Biochemist: A lone arginine stands out at this site, the only basic residue on a patch rich in alanines and acidic side chains. The target is a DNA-binding XRE family transcriptional regulator from Xanthomonadaceae, with this sequence: MELDDAPLIFANRLRQARLAADLTQEALGVAAGLSVDVARVRINRYEKGGRECDLRTAKRLAEALDMPLAALYAETDEVAEAITALVKLPLEEQRLIVAELQRKAGKQGSR

The starting minibinder, our first baseline, reads: DFFGEYPNFTDAKFKRLKRLLMVLLRRLEALSSSSSSSSSSRKNAKALAKEAEKVLKRMEKYGKKSPEHAEFLKEARELLARLQ

Here is the predicted structure of the unmutated complex.
Amino acid sequence: MELDDAPLIFANRLRQARLAADLTQEALGVAAGLSVDVARVRINRYEKGGRECDLRTAKRLAEALDMPLAALYAETDEVAEAITALVKLPLEEQRLIVAELQRKAGKQGSR
Amino acid sequence: DFFGEYPNFTDAKFKRLKRLLMVLLRRLEALSSSSSSSSSSRKNAKALAKEAEKVLKRMEKYGKKSPEHAEFLKEARELLARLQ
């Protein structure tokens, strides 16, 4: 739907990452510290956009999925992949890449 | 300690499973060291141990590419056994 993107962005990213990690909803919830009694139901609700996930839980989910928290909120696959790859690099390489990205973005904005 | 770095793991799938296993074991350890007073806490610990066992079995199927992998898996098994 077009009215409120943020819960759906997180929901879709969470589902994609969980499936890529080959985890059930229960396993992910348990790994994120949710009670086993609610783990499956909670993750399912997050993945359907029906409940906002607090930031502490989102961080634990990201940790269990071995990805940066910010990647769970990326609006496109390309941005999610960029964030995930960038954080694995030494800081100096990150700075060089960011400078190049900013240079390219400035060229497109000046067209 | 066990939650410290194990450098030079080159298999991306092994590294991902290792990080997940460490998350599960860290949470299980936190439950075992707190004053756990309820059947709910024991149930959650049991669920964490079950998931850790699944991950550990997957890592063991990846096998024994190096002494570092074998030592990590041995220590992980010992820690999991102690926390149960």

What are we judging from?

Structural biologist: Every structure here is predicted, and every verdict on binding is computed from those models, not measured. That arginine is the target's R60. The binder's first helix lies against target A31, A32, R60, E63, A64 and D66, while its second meets A27, V30 and the loop from S35 to D37.

Biochemist: Take R to Y at position 26 of the binder, with N to L at position 44.

Structural biologist: The calculation strongly disfavors that mutant, and no reliable pose emerges. In the baseline, R26 on the first helix forms a salt bridge with target E63, and N44 on the second hydrogen-bonds to the backbone of target V36. Tyrosine lacks the charge and leucine the polar group, so either could be responsible.

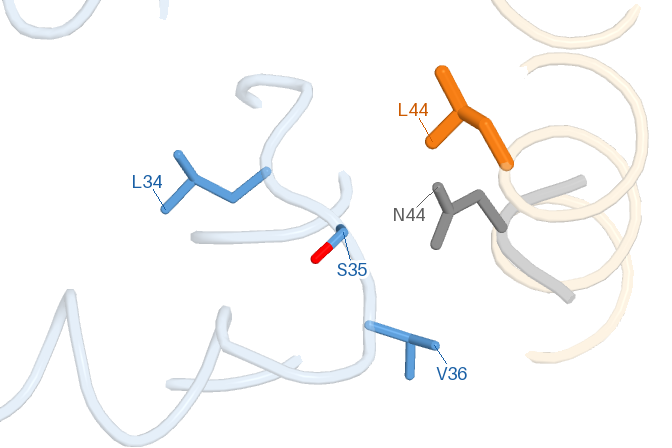
N to L at position 44 near target S35 and V36, with the old side chain gray, the new one orange and target residues blue. Here and below, any dashes link polar atoms that lie close in one sampled model; some don't hold up in repeat predictions, and the text doesn't count them.

Biochemist: What about V to S at position 23 and E to Q at position 51?

Structural biologist: Heavily disfavored, with no trustworthy placement of the binder. V23, on the first helix, rests against target E63, and E51, on the second, against target A27 and V30. Serine gives up nonpolar surface and glutamine removes a charge, but their effects can't be separated.

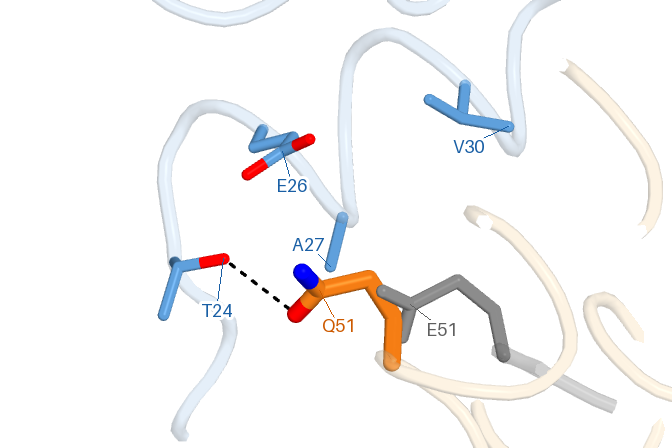
E to Q at position 51, with target E26, A27 and V30.

Biochemist: And N to S at position 44, with A to Y at position 47?

Structural biologist: This pair is disfavored by a wide margin. Serine keeps the hydrogen bond to target V36 but leaves S35. The second helix's A47 sits against target V30 and V36; tyrosine also reaches E26 and A27, bonding to the latter's backbone. However, the pose shifts, and target A31 loses its contact with binder L24 and its hydrogen bond from binder R27. The ring may be levering the binder out of place.

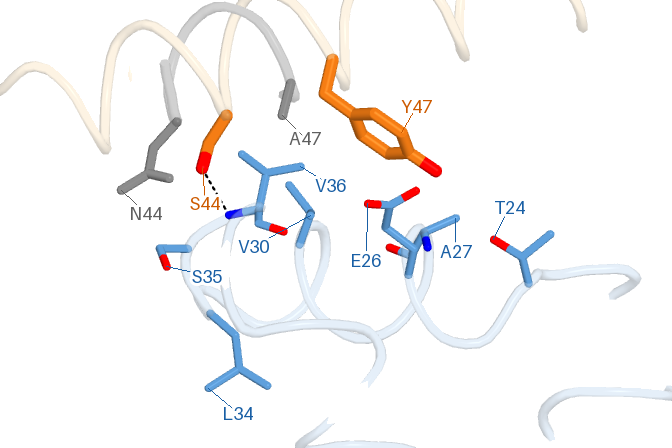
A to Y at position 47 and N to S at position 44, with target A27, V30, S35 and V36.

Biochemist: How does L to Q at position 20 fare alongside N to H at position 44?

Structural biologist: The calculation goes strongly against it and leaves the pose uncertain. L20, on the first helix, covers target A64, a nonpolar contact that should suit glutamine less well. Histidine may not reproduce asparagine's bond to the target loop. Neither substitution is isolated.

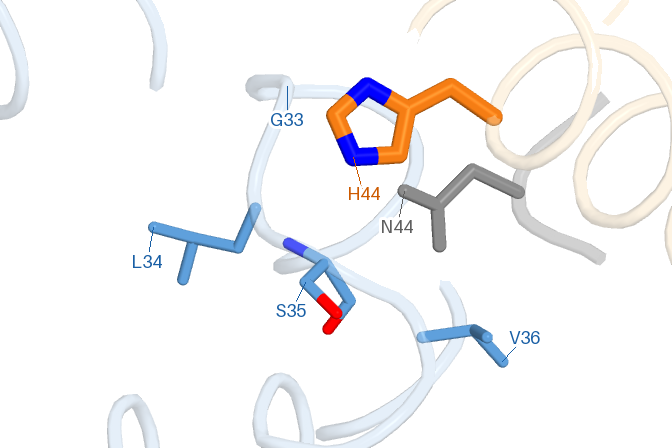
N to H at position 44, beside target S35 and V36.

Biochemist: Suppose we make just R to M at position 27.

Structural biologist: That is sharply disfavored, and the model finds no dependable complex. R27, on the first helix, hydrogen-bonds to the backbone of target A31, touches A32 and R60, and forms a salt bridge with E63. Methionine removes the like charge near R60 but offers neither polar interaction, so I infer that arginine's head group is worth more than the repulsion costs.

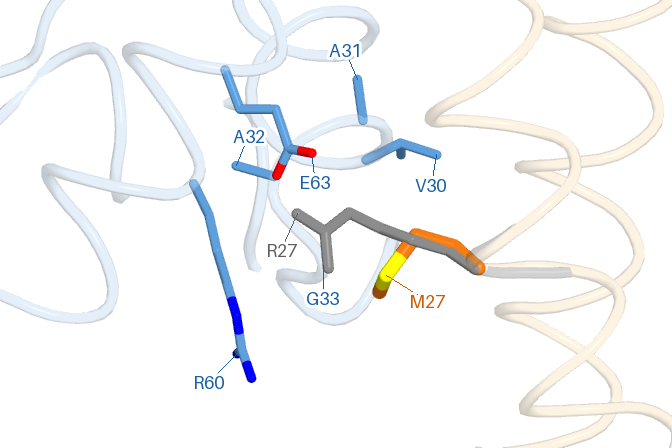
R to M at position 27, overlaid on the baseline pose near target A31, R60 and E63.

Biochemist: What happens with K to R at position 43?

Structural biologist: The calculation plainly favors it, and R43 is carried into the new baseline. Lysine, on the second helix, touches target V36 and forms a salt bridge with D37. Arginine keeps only the bridge. Its flat guanidinium group may pair better with the carboxylate, though the contacts alone don't explain the gain.

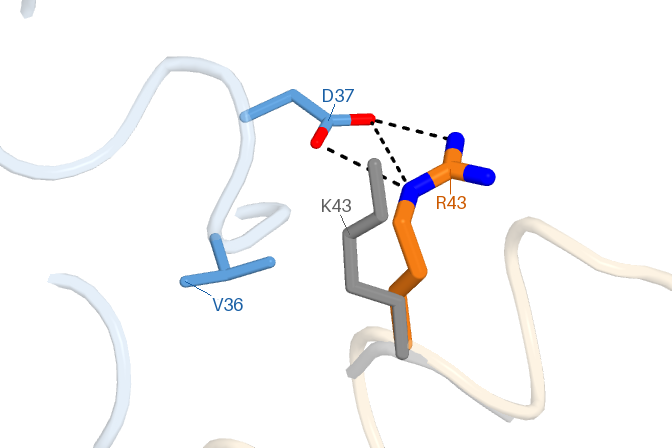
K to R at position 43, with target V36 and D37.

Biochemist: Now K to Q at position 15, plus E to Y at position 51?

Structural biologist: Against this baseline they are strongly disfavored, and no convincing pose forms. K15, on the first helix, has no stable contact with the target, while E51 lies against target A27. Without a reliable model, I can't say where the ring goes or which substitution does the damage.

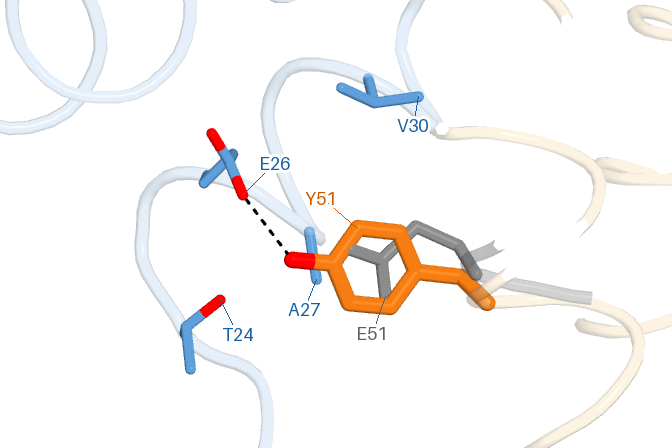
E to Y at position 51, near target E26, A27 and V30.

Biochemist: What does R to T at position 19 do?

Structural biologist: The calculation is essentially indifferent, so the baseline keeps R19. This first-helix arginine leans on target D66 and forms a salt bridge with it. Threonine holds the contact without the charge, which suggests the bridge adds little, as is common for ion pairs exposed to water.

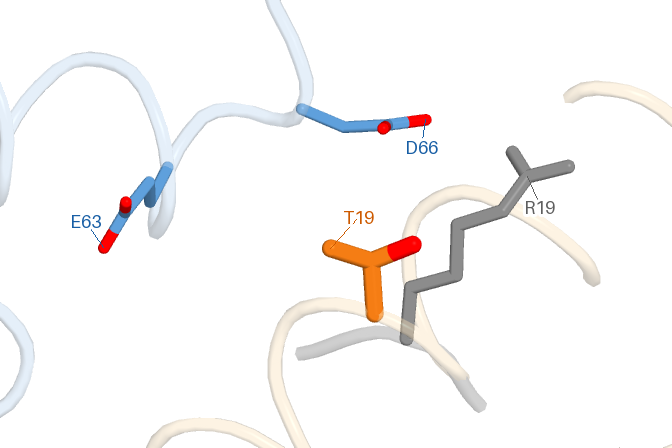
R to T at position 19, with target E63 and D66.

Biochemist: And R to E at position 19, combined with R to Q at position 27?

Structural biologist: That mutant is heavily disfavored and has no well-defined pose. Glutamate would put a negative charge beside target D66, which could hurt even though neutral threonine doesn't. Glutamine can't replace R27's salt bridge with target E63 and may fall short of the A31 backbone. Both could contribute.

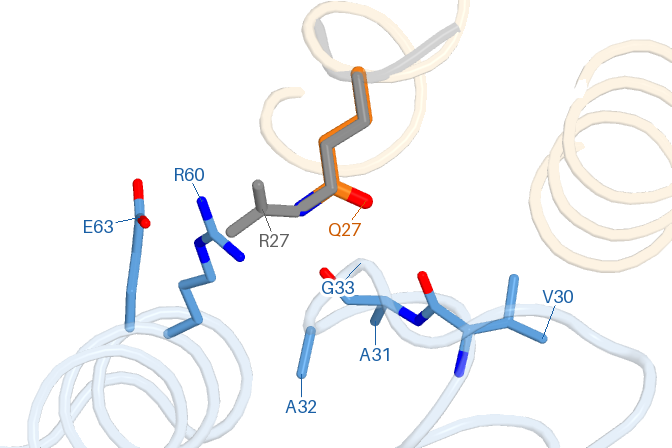
R to Q at position 27, superimposed on the baseline pose near target A31, R60 and E63.

Biochemist: Consider V to A at position 23, with E to M at position 51.

Structural biologist: The calculation disfavors it severely and can't place the binder with confidence. V23 only grazes target A31 and E63 in this baseline, and E51 rests on target A27. Methionine looks reasonable beside an alanine, so these light contacts leave the size of the loss unexplained.

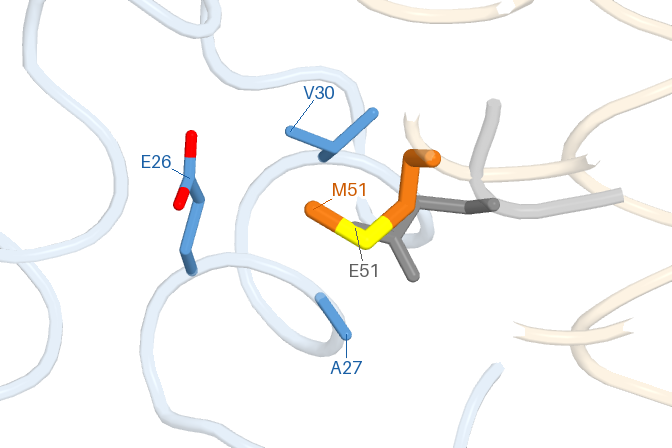
E to M at position 51, with target E26, A27 and V30.

Biochemist: How about R to K at position 16?

Structural biologist: Strongly disfavored, although the charge is conserved. R16, on the first helix, brushes target A20, A21 and D66; lysine brushes L65 and D66. Elsewhere, binder E51 comes near the like charge of target E26. Arginine's reach may help seat the helix, but the contacts don't account for so large a drop.

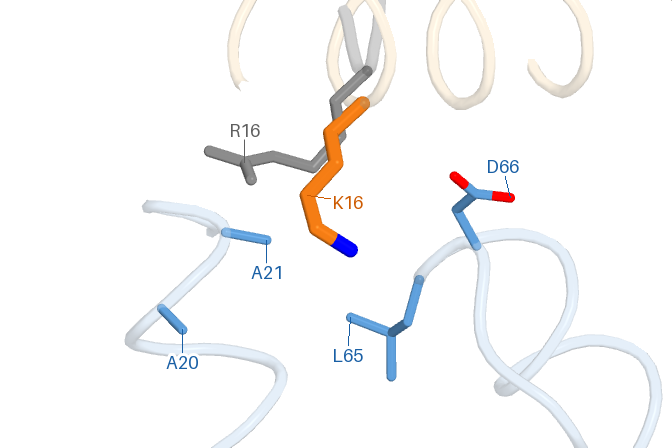
R to K at position 16, among target A20, A21, L65 and D66.

Biochemist: What of L to Y at position 24, together with S to E at position 40?

Structural biologist: This mutant is clearly favored, and both substitutions enter the baseline. L24, on the first helix, touches target A31. Tyrosine covers V30 as well and hydrogen-bonds to the backbone of A27, a good match for small side chains that leave the main chain accessible. On the second helix, S40 has no lasting contact, whereas glutamate hydrogen-bonds to target S35, despite the like charge of D37 nearby. Binder V23 also settles onto target A31, while A47 leaves V30. The credit belongs to the pair.

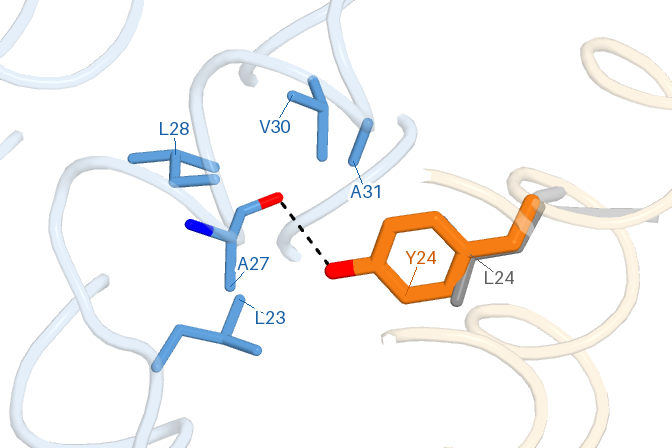
L to Y at position 24, with target A27, V30 and A31.

Biochemist: Next, A to F at position 47?

Structural biologist: The calculation comes down hard against it. Alanine now touches just target V36. Phenylalanine adds E26, A27 and V30, but binder Y24 loses its contact with V30. As with tyrosine here, a large ring seems to gain contacts at the expense of the first helix's fit.

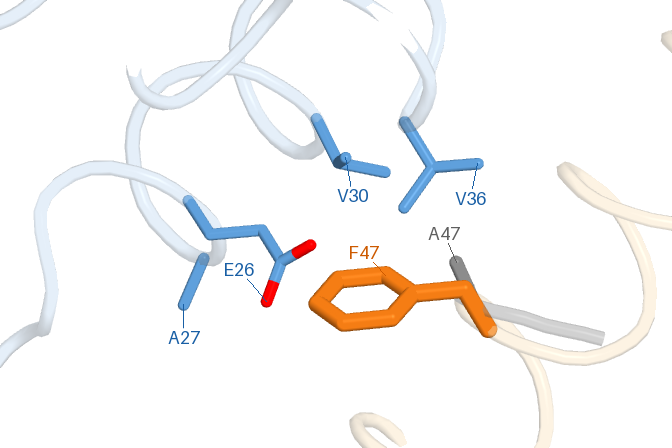
A to F at position 47, with target E26, A27, V30 and V36.

Biochemist: And R to Y at position 43, with R to L at position 58?

Structural biologist: Heavily disfavored, and the pose is unresolved. Tyrosine can't keep R43's salt bridge with target D37. R58, on the second helix, only skims target A21 and D22. The lost bridge is the more obvious suspect, but the two changes aren't separated.

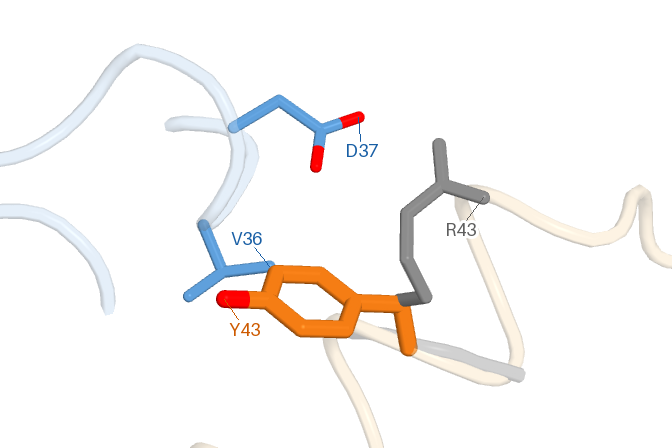
R to Y at position 43, laid over the baseline pose beside target V36 and D37.

Biochemist: Take E to T at position 40 and R to K at position 58.

Structural biologist: They are disfavored by a large margin. The shorter threonine hardly reaches target S35, losing glutamate's hydrogen bond, and binder Y24 slips off target V30. Lysine gains a salt bridge with target D22, which apparently doesn't compensate.

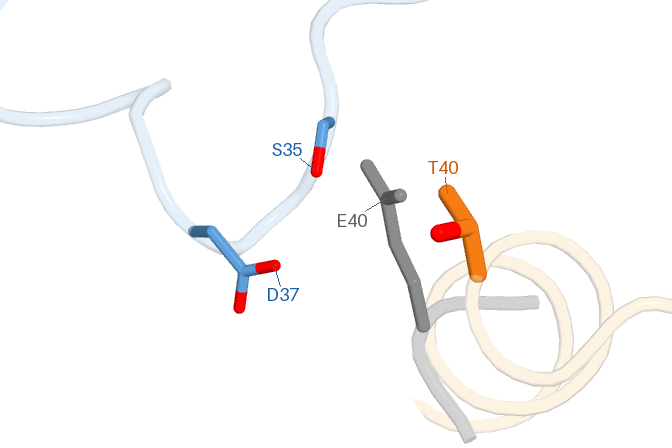
E to T at position 40, with target S35 and D37.

Biochemist: What about Y to N at position 24, with N to I at position 44?

Structural biologist: The calculation strongly disfavors this mutant and gives no credible pose. Asparagine is probably too short to cover target V30 and A31 while bonding to A27, as Y24 does. Isoleucine's side chain can't make N44's hydrogen bonds, which now involve target S35 as well as V36. Either loss might suffice.

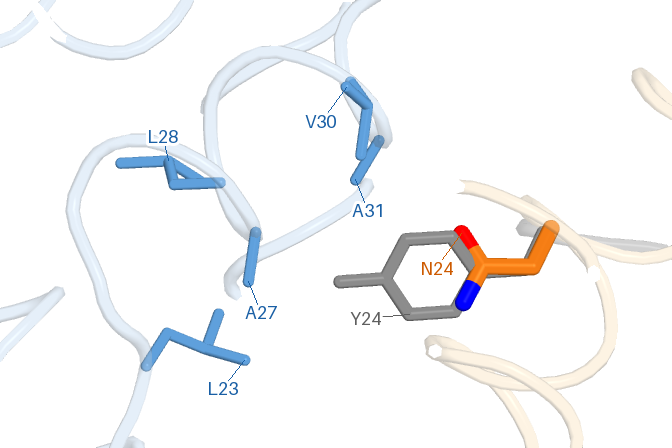
Y to N at position 24, placed on the baseline pose near target A27, V30 and A31.

Biochemist: How does R to W at position 27 come out?

Structural biologist: Sharply disfavored, without a reliable complex. In this baseline, R27 runs along target A31, A32 and G33 and bonds to the A31 backbone, still close to R60. Given methionine and glutamine too, I infer that this spot needs a long, flexible hydrogen-bond donor, which rigid tryptophan imitates poorly.

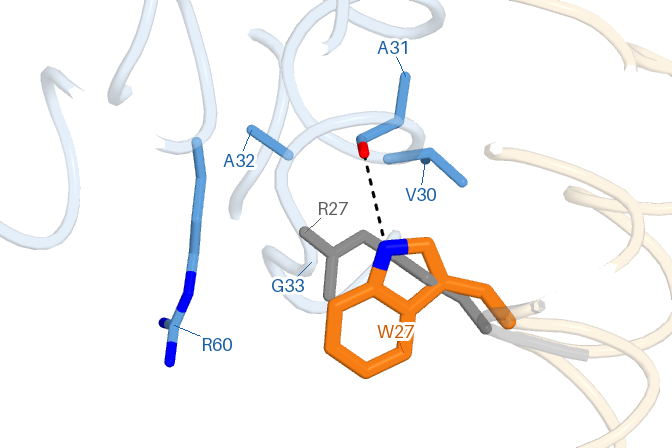
R to W at position 27, with target A31, A32, G33 and R60.

Biochemist: And K to Q at position 15 with E to Y at position 51, on the present baseline?

Structural biologist: Here the calculation clearly favors them, and both are kept. Position 15 stays free of steady target contact. E51 touches target A27 but sits near the like charge of E26. Tyrosine removes that repulsion, hydrogen-bonds to E26 and lies across E26, A27 and V30. Binder A47 regains target V30, and K50 forms a salt bridge with E26. Tyrosine is the likelier contributor, though it isn't isolated. The same pair is strongly disfavored before Y24 and E40 arrive, so these may steady a pose that accommodates the ring.

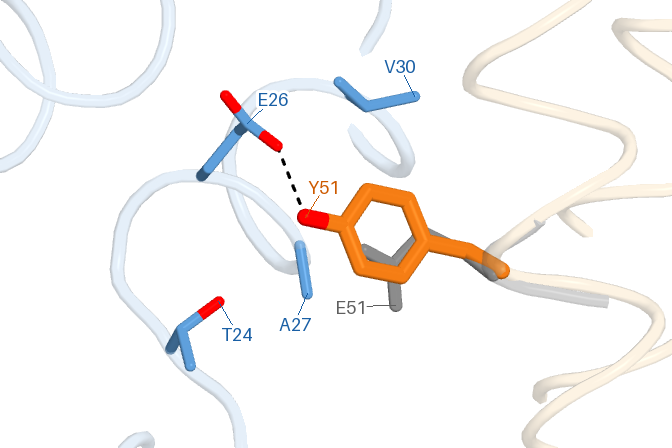
E to Y at position 51, shown with target E26, A27 and V30.

Biochemist: Which design is best overall?

Structural biologist: That one, carrying Q15, Y24, E40, R43 and Y51. It is greatly favored over the start, with a confidently predicted interface: DFFGEYPNFTDAKFQRLKRLLMVYLRRLEALSSSSSSSSESRRNAKALAKYAEKVLKRMEKYGKKSPEHAEFLKEARELLARLQ

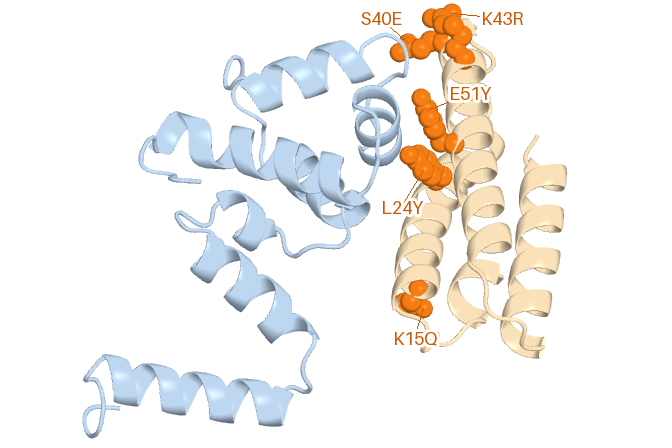
The whole final complex, with the target pale blue, the binder pale orange and side chains that differ from the start as orange spheres.

Biochemist: So what does this target want from a binder?

Structural biologist: The predictions favor covering target A27, V30 and A31 while hydrogen-bonding to exposed backbone. On the binder's first helix, that means tyrosine at 24 and arginine at 27. They also prefer arginine at 16, which in the final model bonds to the backbone of target L65, while position 19 tolerates threonine.

On the second helix, they favor arginine at 43 for target D37, a small residue at 47, and tyrosine at 51 for target E26 once Y24 and E40 are present. E40 and N44 bond to the target loop and look worth keeping, as does V23 on the first helix, though these are only ever changed in pairs. The predictions argue against rings at 47, replacing R27 or R16, and assuming that a substitution behaves alike on every baseline.